User: The target is a homeodomain phBC6A51-type domain-containing protein from Bacillus.

Target sequence: MSKQLTPKQRDFVTESFYRKRTGESYISIAESFGIDRRTLFTYRNCEEGQQIEKELRQALIHQSYEAIMETVIDKARLGSFQHAKLFMQVTGKLKGDEIQVKQENNIKENGVSSDLLAEIDALLKG

Starting binder: LSMPEAKMMYRFFDRIVELSSDPGLRRDSTNLMRHARIIMSLLLEDMRAAAGGAAAADDDDDN

Model: Nothing here is measured: all structures and effects on binding are a model's predictions.

User: Does changing the binder's arginine 37 to tryptophan qualify as an improvement?

Model: It doesn't; predicted binding falls sharply. Arg37, in helix 2, only grazes the target's Leu124, and with tryptophan no reliable complex emerges. That faint contact doesn't explain the loss. The starting design remains the running best.

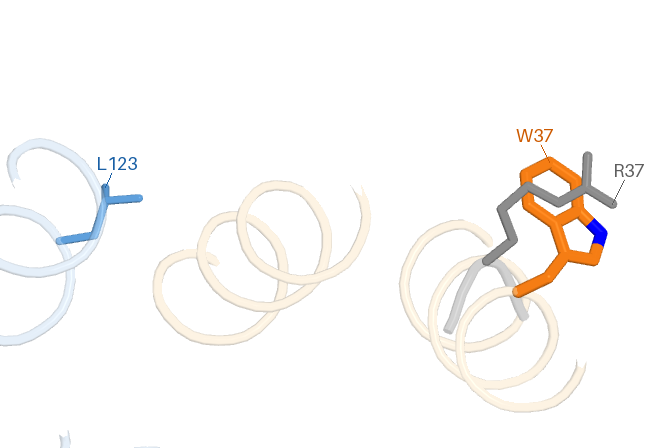
Arginine 37 to tryptophan near the target's Leu123, with the old side chain gray, the new one orange and target residues blue. Here and below, any dashes link polar atoms that lie close in one sampled model; some don't hold up in repeat predictions, and the text doesn't count them.

User: Is alanine 54 to leucine a neutral change?

Model: Yes, it is predicted to be neutral. Ala54, in helix 3, brushes the target's Asn45 and Gln50, while leucine finds no lasting partner. Alanine stays.

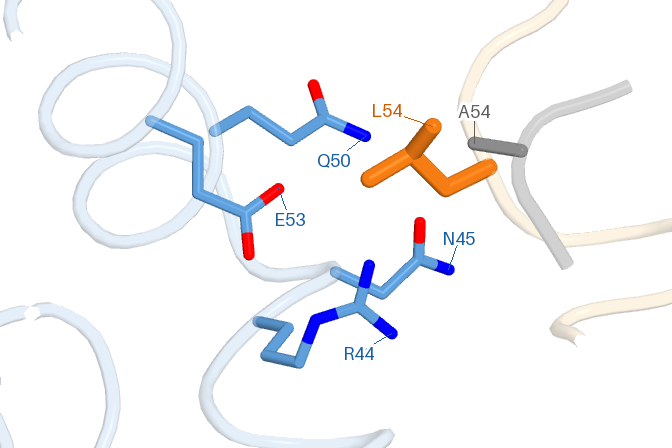
Alanine 54 to leucine, with the target's Arg44, Asn45, Gln50 and Glu53.

User: Does glutamate 5 to threonine sacrifice binding strength?

Model: No, predicted strength improves greatly. Glu5, in helix 1, hardly reaches the target's Val90, whereas threonine rests against it. A short, uncharged side chain with a methyl group probably suits that nonpolar surface better than a carboxylate. This becomes the running best.

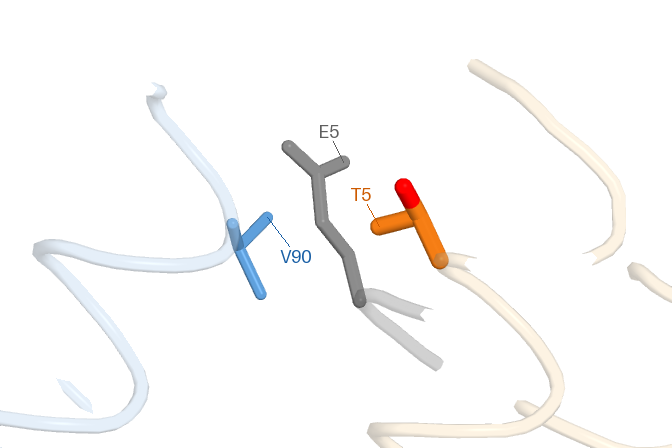
Glutamate 5 to threonine, with the target's Val90.

User: Does alanine 36 to phenylalanine strengthen the binder's hold?

Model: No, modelled binding gets much weaker. Ala36, in helix 2, lightly touches the target's Ile68, and the variant has no dependable placement. There may be no room for a ring, so alanine stays.

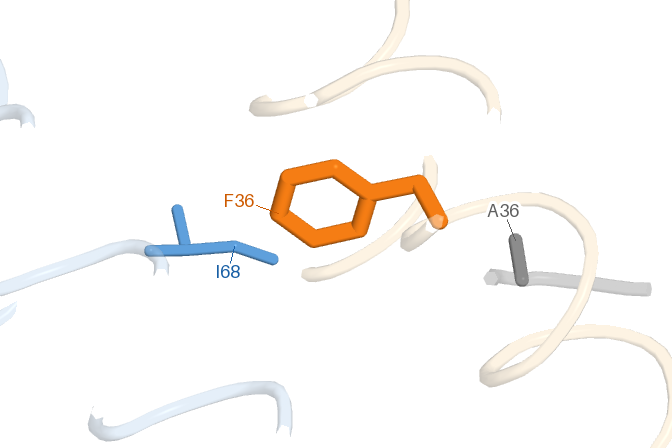
Alanine 36 to phenylalanine, with the target's Ile68.

User: With Thr5 in place, is the alanine 54 to leucine variant a stronger binder?

Model: No, it is expected to bind about as well. The binder shifts, but neither side chain holds onto the target, and the change is dropped.

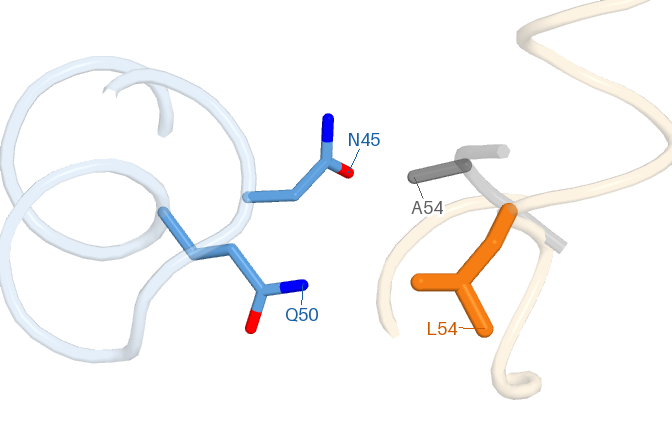
Alanine 54 to leucine, with the target's Asn45 and Gln50.

User: Does arginine 15 to tyrosine qualify as a gain?

Model: It doesn't; predicted binding drops steeply. Arg15, in helix 1, has no regular partner, while tyrosine meets the target's Leu86. The binder moves, bringing its Met3 against the target's Gln58, Ile61 and His62. Meanwhile its Thr5, Met8 and Met9 lose the target's Val90, Gln89 and Ile68, respectively. That looks like a poor trade, and arginine stays.

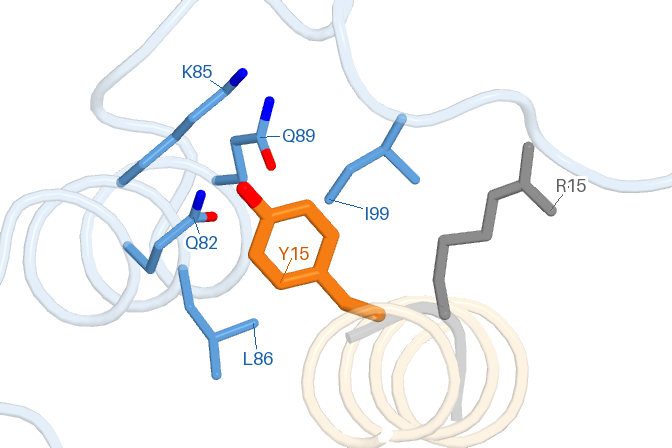
Arginine 15 to tyrosine, with the old binder overlaid on the new pose and the target's Gln82, Lys85, Leu86 and Gln89.

User: Is threonine 5 to phenylalanine neutral?

Model: No, it is predicted to be very detrimental. Thr5 sits against the target's Val90, but phenylalanine yields no credible complex. Since glutamate also trails threonine, this spot seems to favor a compact side chain. Thr5 stays.

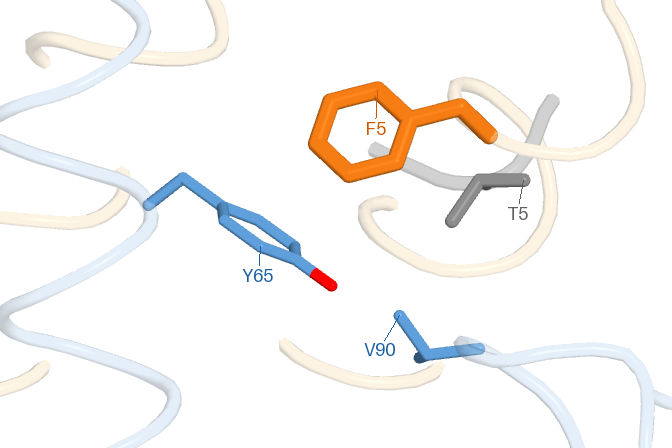
Threonine 5 to phenylalanine, overlaid on the earlier pose, with the target's Tyr65 and Val90.

User: Does aspartate 58 to phenylalanine cost binding strength?

Model: No, modelled strength is preserved. The binder shifts, yet the ring, in helix 3, only skims the target's Phe41, as aspartate does. The change isn't kept.

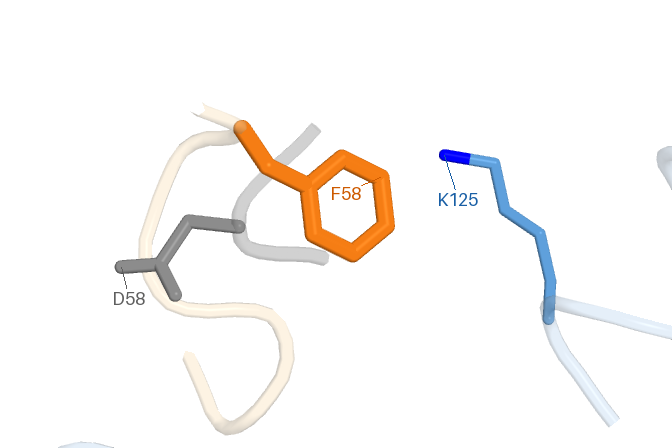
Aspartate 58 to phenylalanine, with the old binder overlaid on the new pose and the target's Lys125.

User: Does aspartate 58 to glutamate tighten the hold?

Model: No, predicted binding stays roughly where it was. The binder repositions and its faint touch on the target's Phe41 disappears, suggesting that this position contributes little. Aspartate stays.

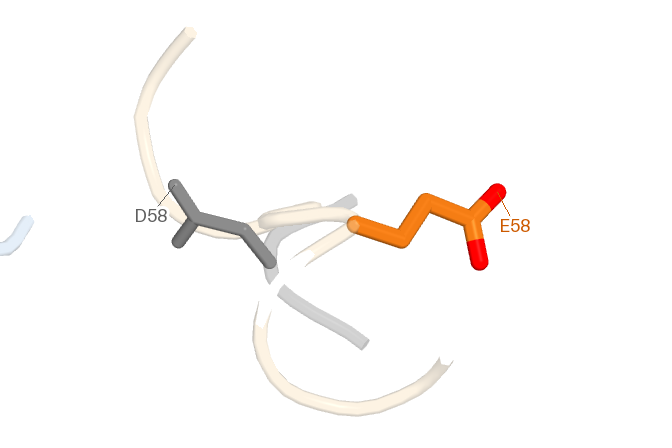
Aspartate 58 to glutamate, with the old binder overlaid on the new pose and no target residue close enough to draw.

User: Is the methionine 8 to tryptophan variant stronger?

Model: No, it is a much weaker binder in the prediction. Met8, in helix 1, lies against the target's Gln89 and Val90. Tryptophan keeps Gln89 but swaps Val90 for Leu86 as the binder moves. Flexible methionine probably fits better than a broad, rigid ring, and it stays.

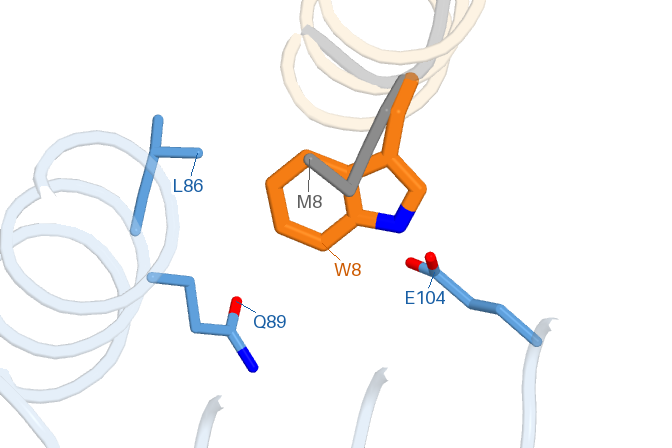
Methionine 8 to tryptophan, with the old binder overlaid on the new pose and the target's Leu86, Gln89 and Glu104.

User: Does alanine 55 to lysine count as an improvement?

Model: It doesn't; computed binding is flat. Ala55, in helix 3, has no persistent contact in the running best, and lysine merely grazes the target's Phe41 and Asn45 in a shifted pose. Alanine stays.

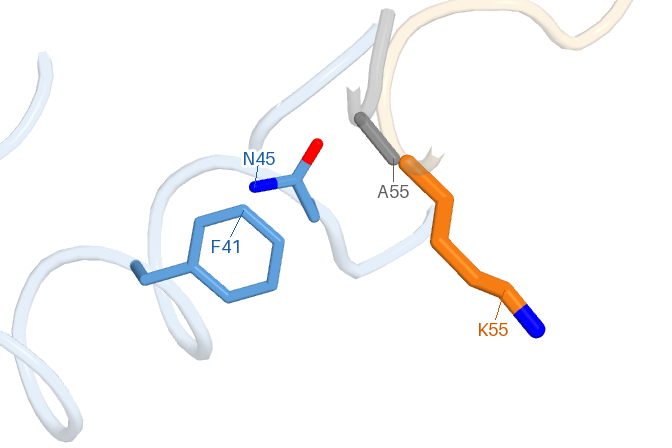
Alanine 55 to lysine, with the target's Phe41 and Asn45.

User: Is leucine 32 to phenylalanine a neutral step?

Model: No, the model finds it highly detrimental. Leu32, in helix 2, rests on the target's Ile68 and Thr71, and phenylalanine also reaches Val72, His83 and Leu86. But the binder shifts: its Leu1 gains the target's Met69 and its Met3 gains Gln58 and Ile61, while its Thr5, Met8 and Met9 lose the same partners as with Tyr15. The ring may be wedging helix 1 out of place, and it isn't kept.

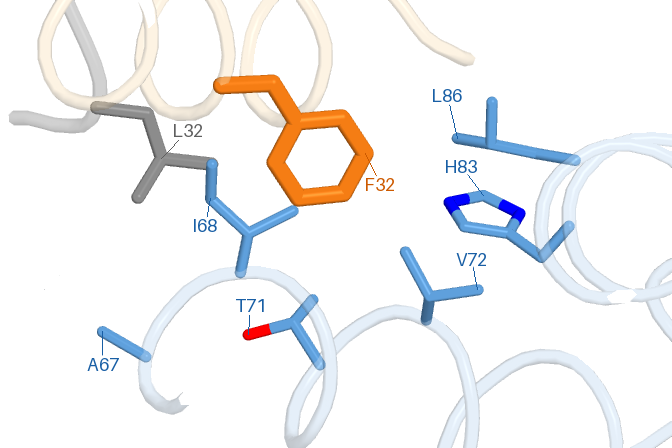
Leucine 32 to phenylalanine, with the target's Ile68, Thr71, Val72, His83 and Leu86.

User: Does phenylalanine 13 to lysine sacrifice strength?

Model: Yes, a great deal of predicted strength is lost. Phe13, in helix 1, nestles against the target's Ile68, Val72 and Leu86, and lysine holds none of them, presumably because its charge suits this greasy patch poorly. The binder slides, with the same gains at Met3 and losses at Thr5, Met8 and Met9 as with Tyr15. Phe13 stays.

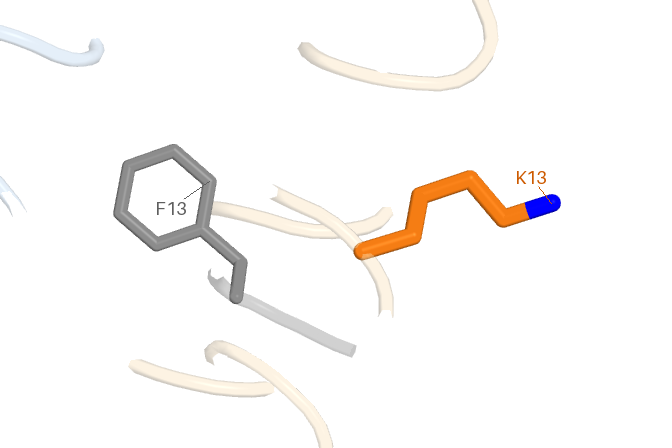
Phenylalanine 13 to lysine, with the old binder overlaid on the new pose and no target residue close enough to draw.

User: Does alanine 36 to proline strengthen binding?

Model: No, it is expected to weaken it severely. Alanine just reaches the target's Ile68, while proline leaves the binder without a convincing position. Proline may kink helix 2, whereas phenylalanine may crowd the interface. Small, helix-friendly alanine avoids both problems and stays.

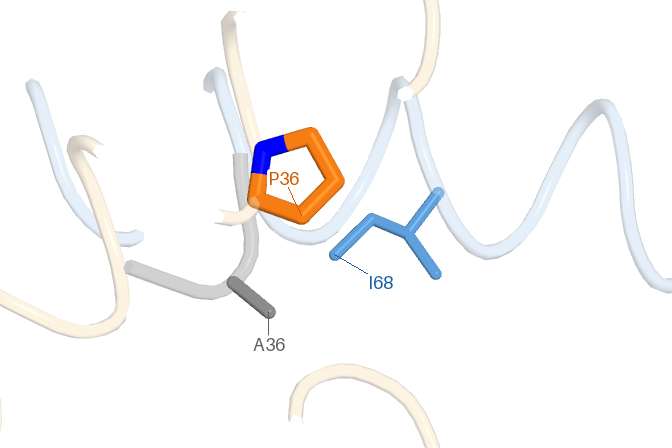
Alanine 36 to proline, overlaid on the earlier pose, with the target's Ile68.

User: Is the phenylalanine 12 to tyrosine variant a stronger binder?

Model: No, it is predicted to be weaker. Phe12, in helix 1, contacts the target's Gln82, His83 and Leu86. In a shifted pose, tyrosine keeps Leu86 and hydrogen-bonds to Gln89 but gives up Gln82 and His83. The bond apparently doesn't repay the lost packing, so Phe12 stays.

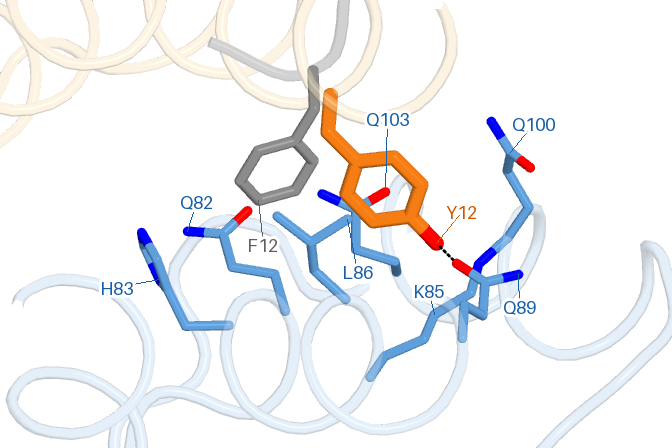
Phenylalanine 12 to tyrosine, with the target's Gln82, His83, Leu86 and Gln89.

User: Does leucine 32 to asparagine qualify as a gain?

Model: It qualifies; predicted binding goes up. Asparagine keeps the target's Ile68 and lets go of Thr71. The binder shifts, and its Asp62, in the tail, forms a hydrogen bond to the backbone of the target's Tyr26. Given the phenylalanine result, less bulk here may let the binder settle better. This is now the running best.

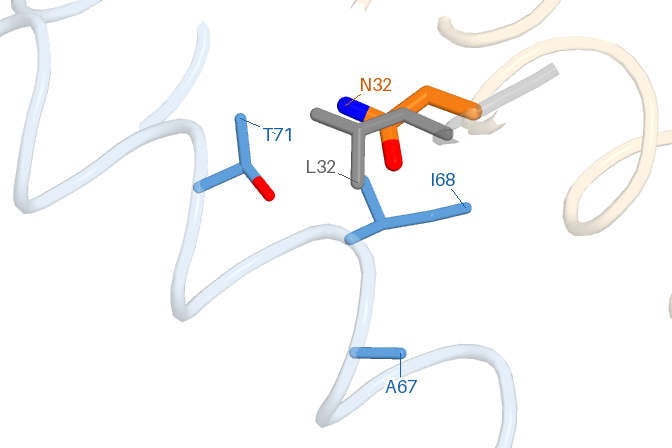
Leucine 32 to asparagine, with the target's Ala67, Ile68 and Thr71.

User: With Thr5 and Asn32 in place, is alanine 54 to leucine neutral?

Model: No, here it is predicted to be very detrimental. Ala54 has no stable partner, yet leucine leaves no trustworthy complex. The contacts don't explain this, but a change that is neutral in one design need not be in another. Alanine stays.

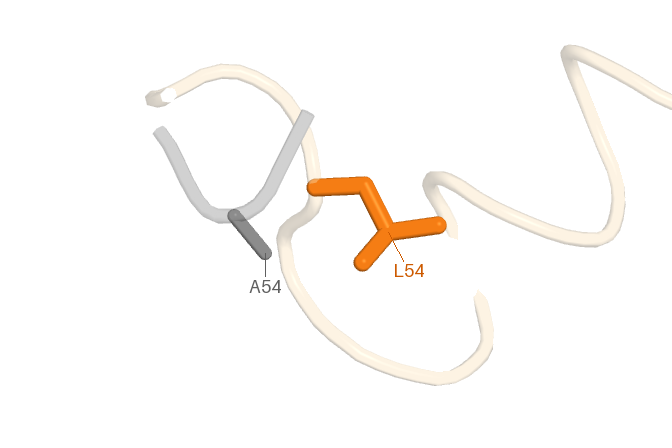
Alanine 54 to leucine, overlaid on the earlier pose, with no target residue close enough to draw.

User: Does arginine 48 to isoleucine give up strength?

Model: No, computed strength holds. Neither side chain, in helix 2, engages the target consistently. The binder moves and its Asp62 loses the bond to the target's Tyr26, so that bond may not be why Asn32 helps. Arginine stays.

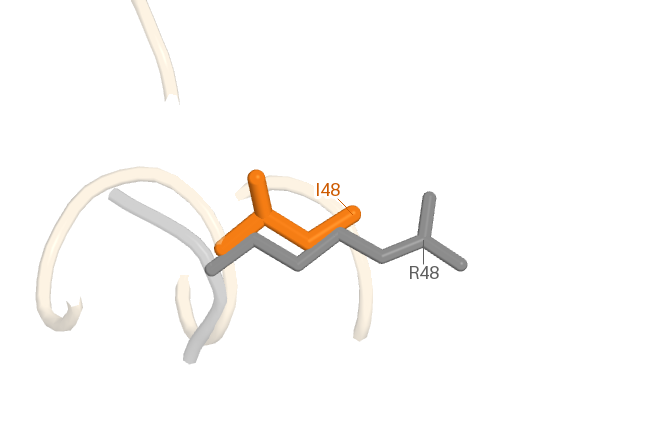
Arginine 48 to isoleucine, with no target residue close enough to draw.

User: Does alanine 49 to isoleucine strengthen the hold?

Model: No, predicted binding gets far weaker. Ala49, in helix 2, brushes the target's Arg57, and isoleucine gives no reliable arrangement. Its branched bulk might disturb the helix or the nearby salt bridge between Arg57 and the binder's Asp46. Alanine stays.

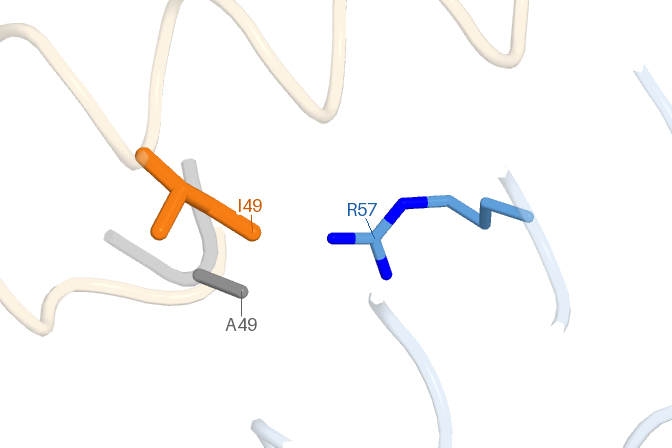
Alanine 49 to isoleucine, with the target's Arg57.

User: Which design is best overall, and what does this target want?

Model: The best carries glutamate 5 to threonine and leucine 32 to asparagine, and is predicted to bind far better than the start, with a confidently modelled interface.

Final binder: LSMPTAKMMYRFFDRIVELSSDPGLRRDSTNNMRHARIIMSLLLEDMRAAAGGAAAADDDDDN

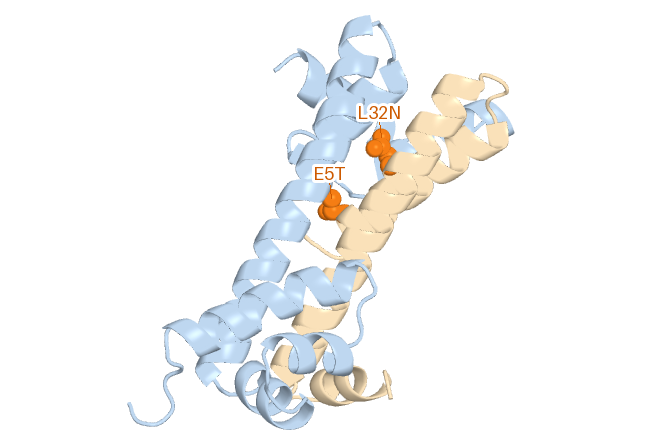
The whole final complex, with the target pale blue, the binder pale orange and the side chains that differ from the start as orange spheres.

The predictions favor a binder whose helix 1 covers the target's largely nonpolar surface around Ile68, Val72, Leu86 and Val90. That means compact threonine at binder position 5, flexible methionine at 8 and phenylalanines at 12 and 13. In helix 2, they favor asparagine at 32 and alanine at 36 and 49.

Other modelled contacts come from positions never varied. The binder's Met9 meets the target's Ile68 and Val90, and its His35 hydrogen-bonds to Ser64. Its nonpolar Ile39, Leu42 and Leu43 line the target's helix from Arg57 to Tyr65, while its acidic Asp28, Glu45 and Asp46 pair with Lys75, Arg21 and Arg57, respectively.

On the binder, the predictions argue against bulkier rings at 5, 8, 15, 32, 36 and 37, tyrosine at 12, lysine at 13, proline at 36 and isoleucine at 49. The changes tried in helix 3 offer no predicted gain, and extra contacts elsewhere don't appear to pay when helix 1 loses its seat on the target.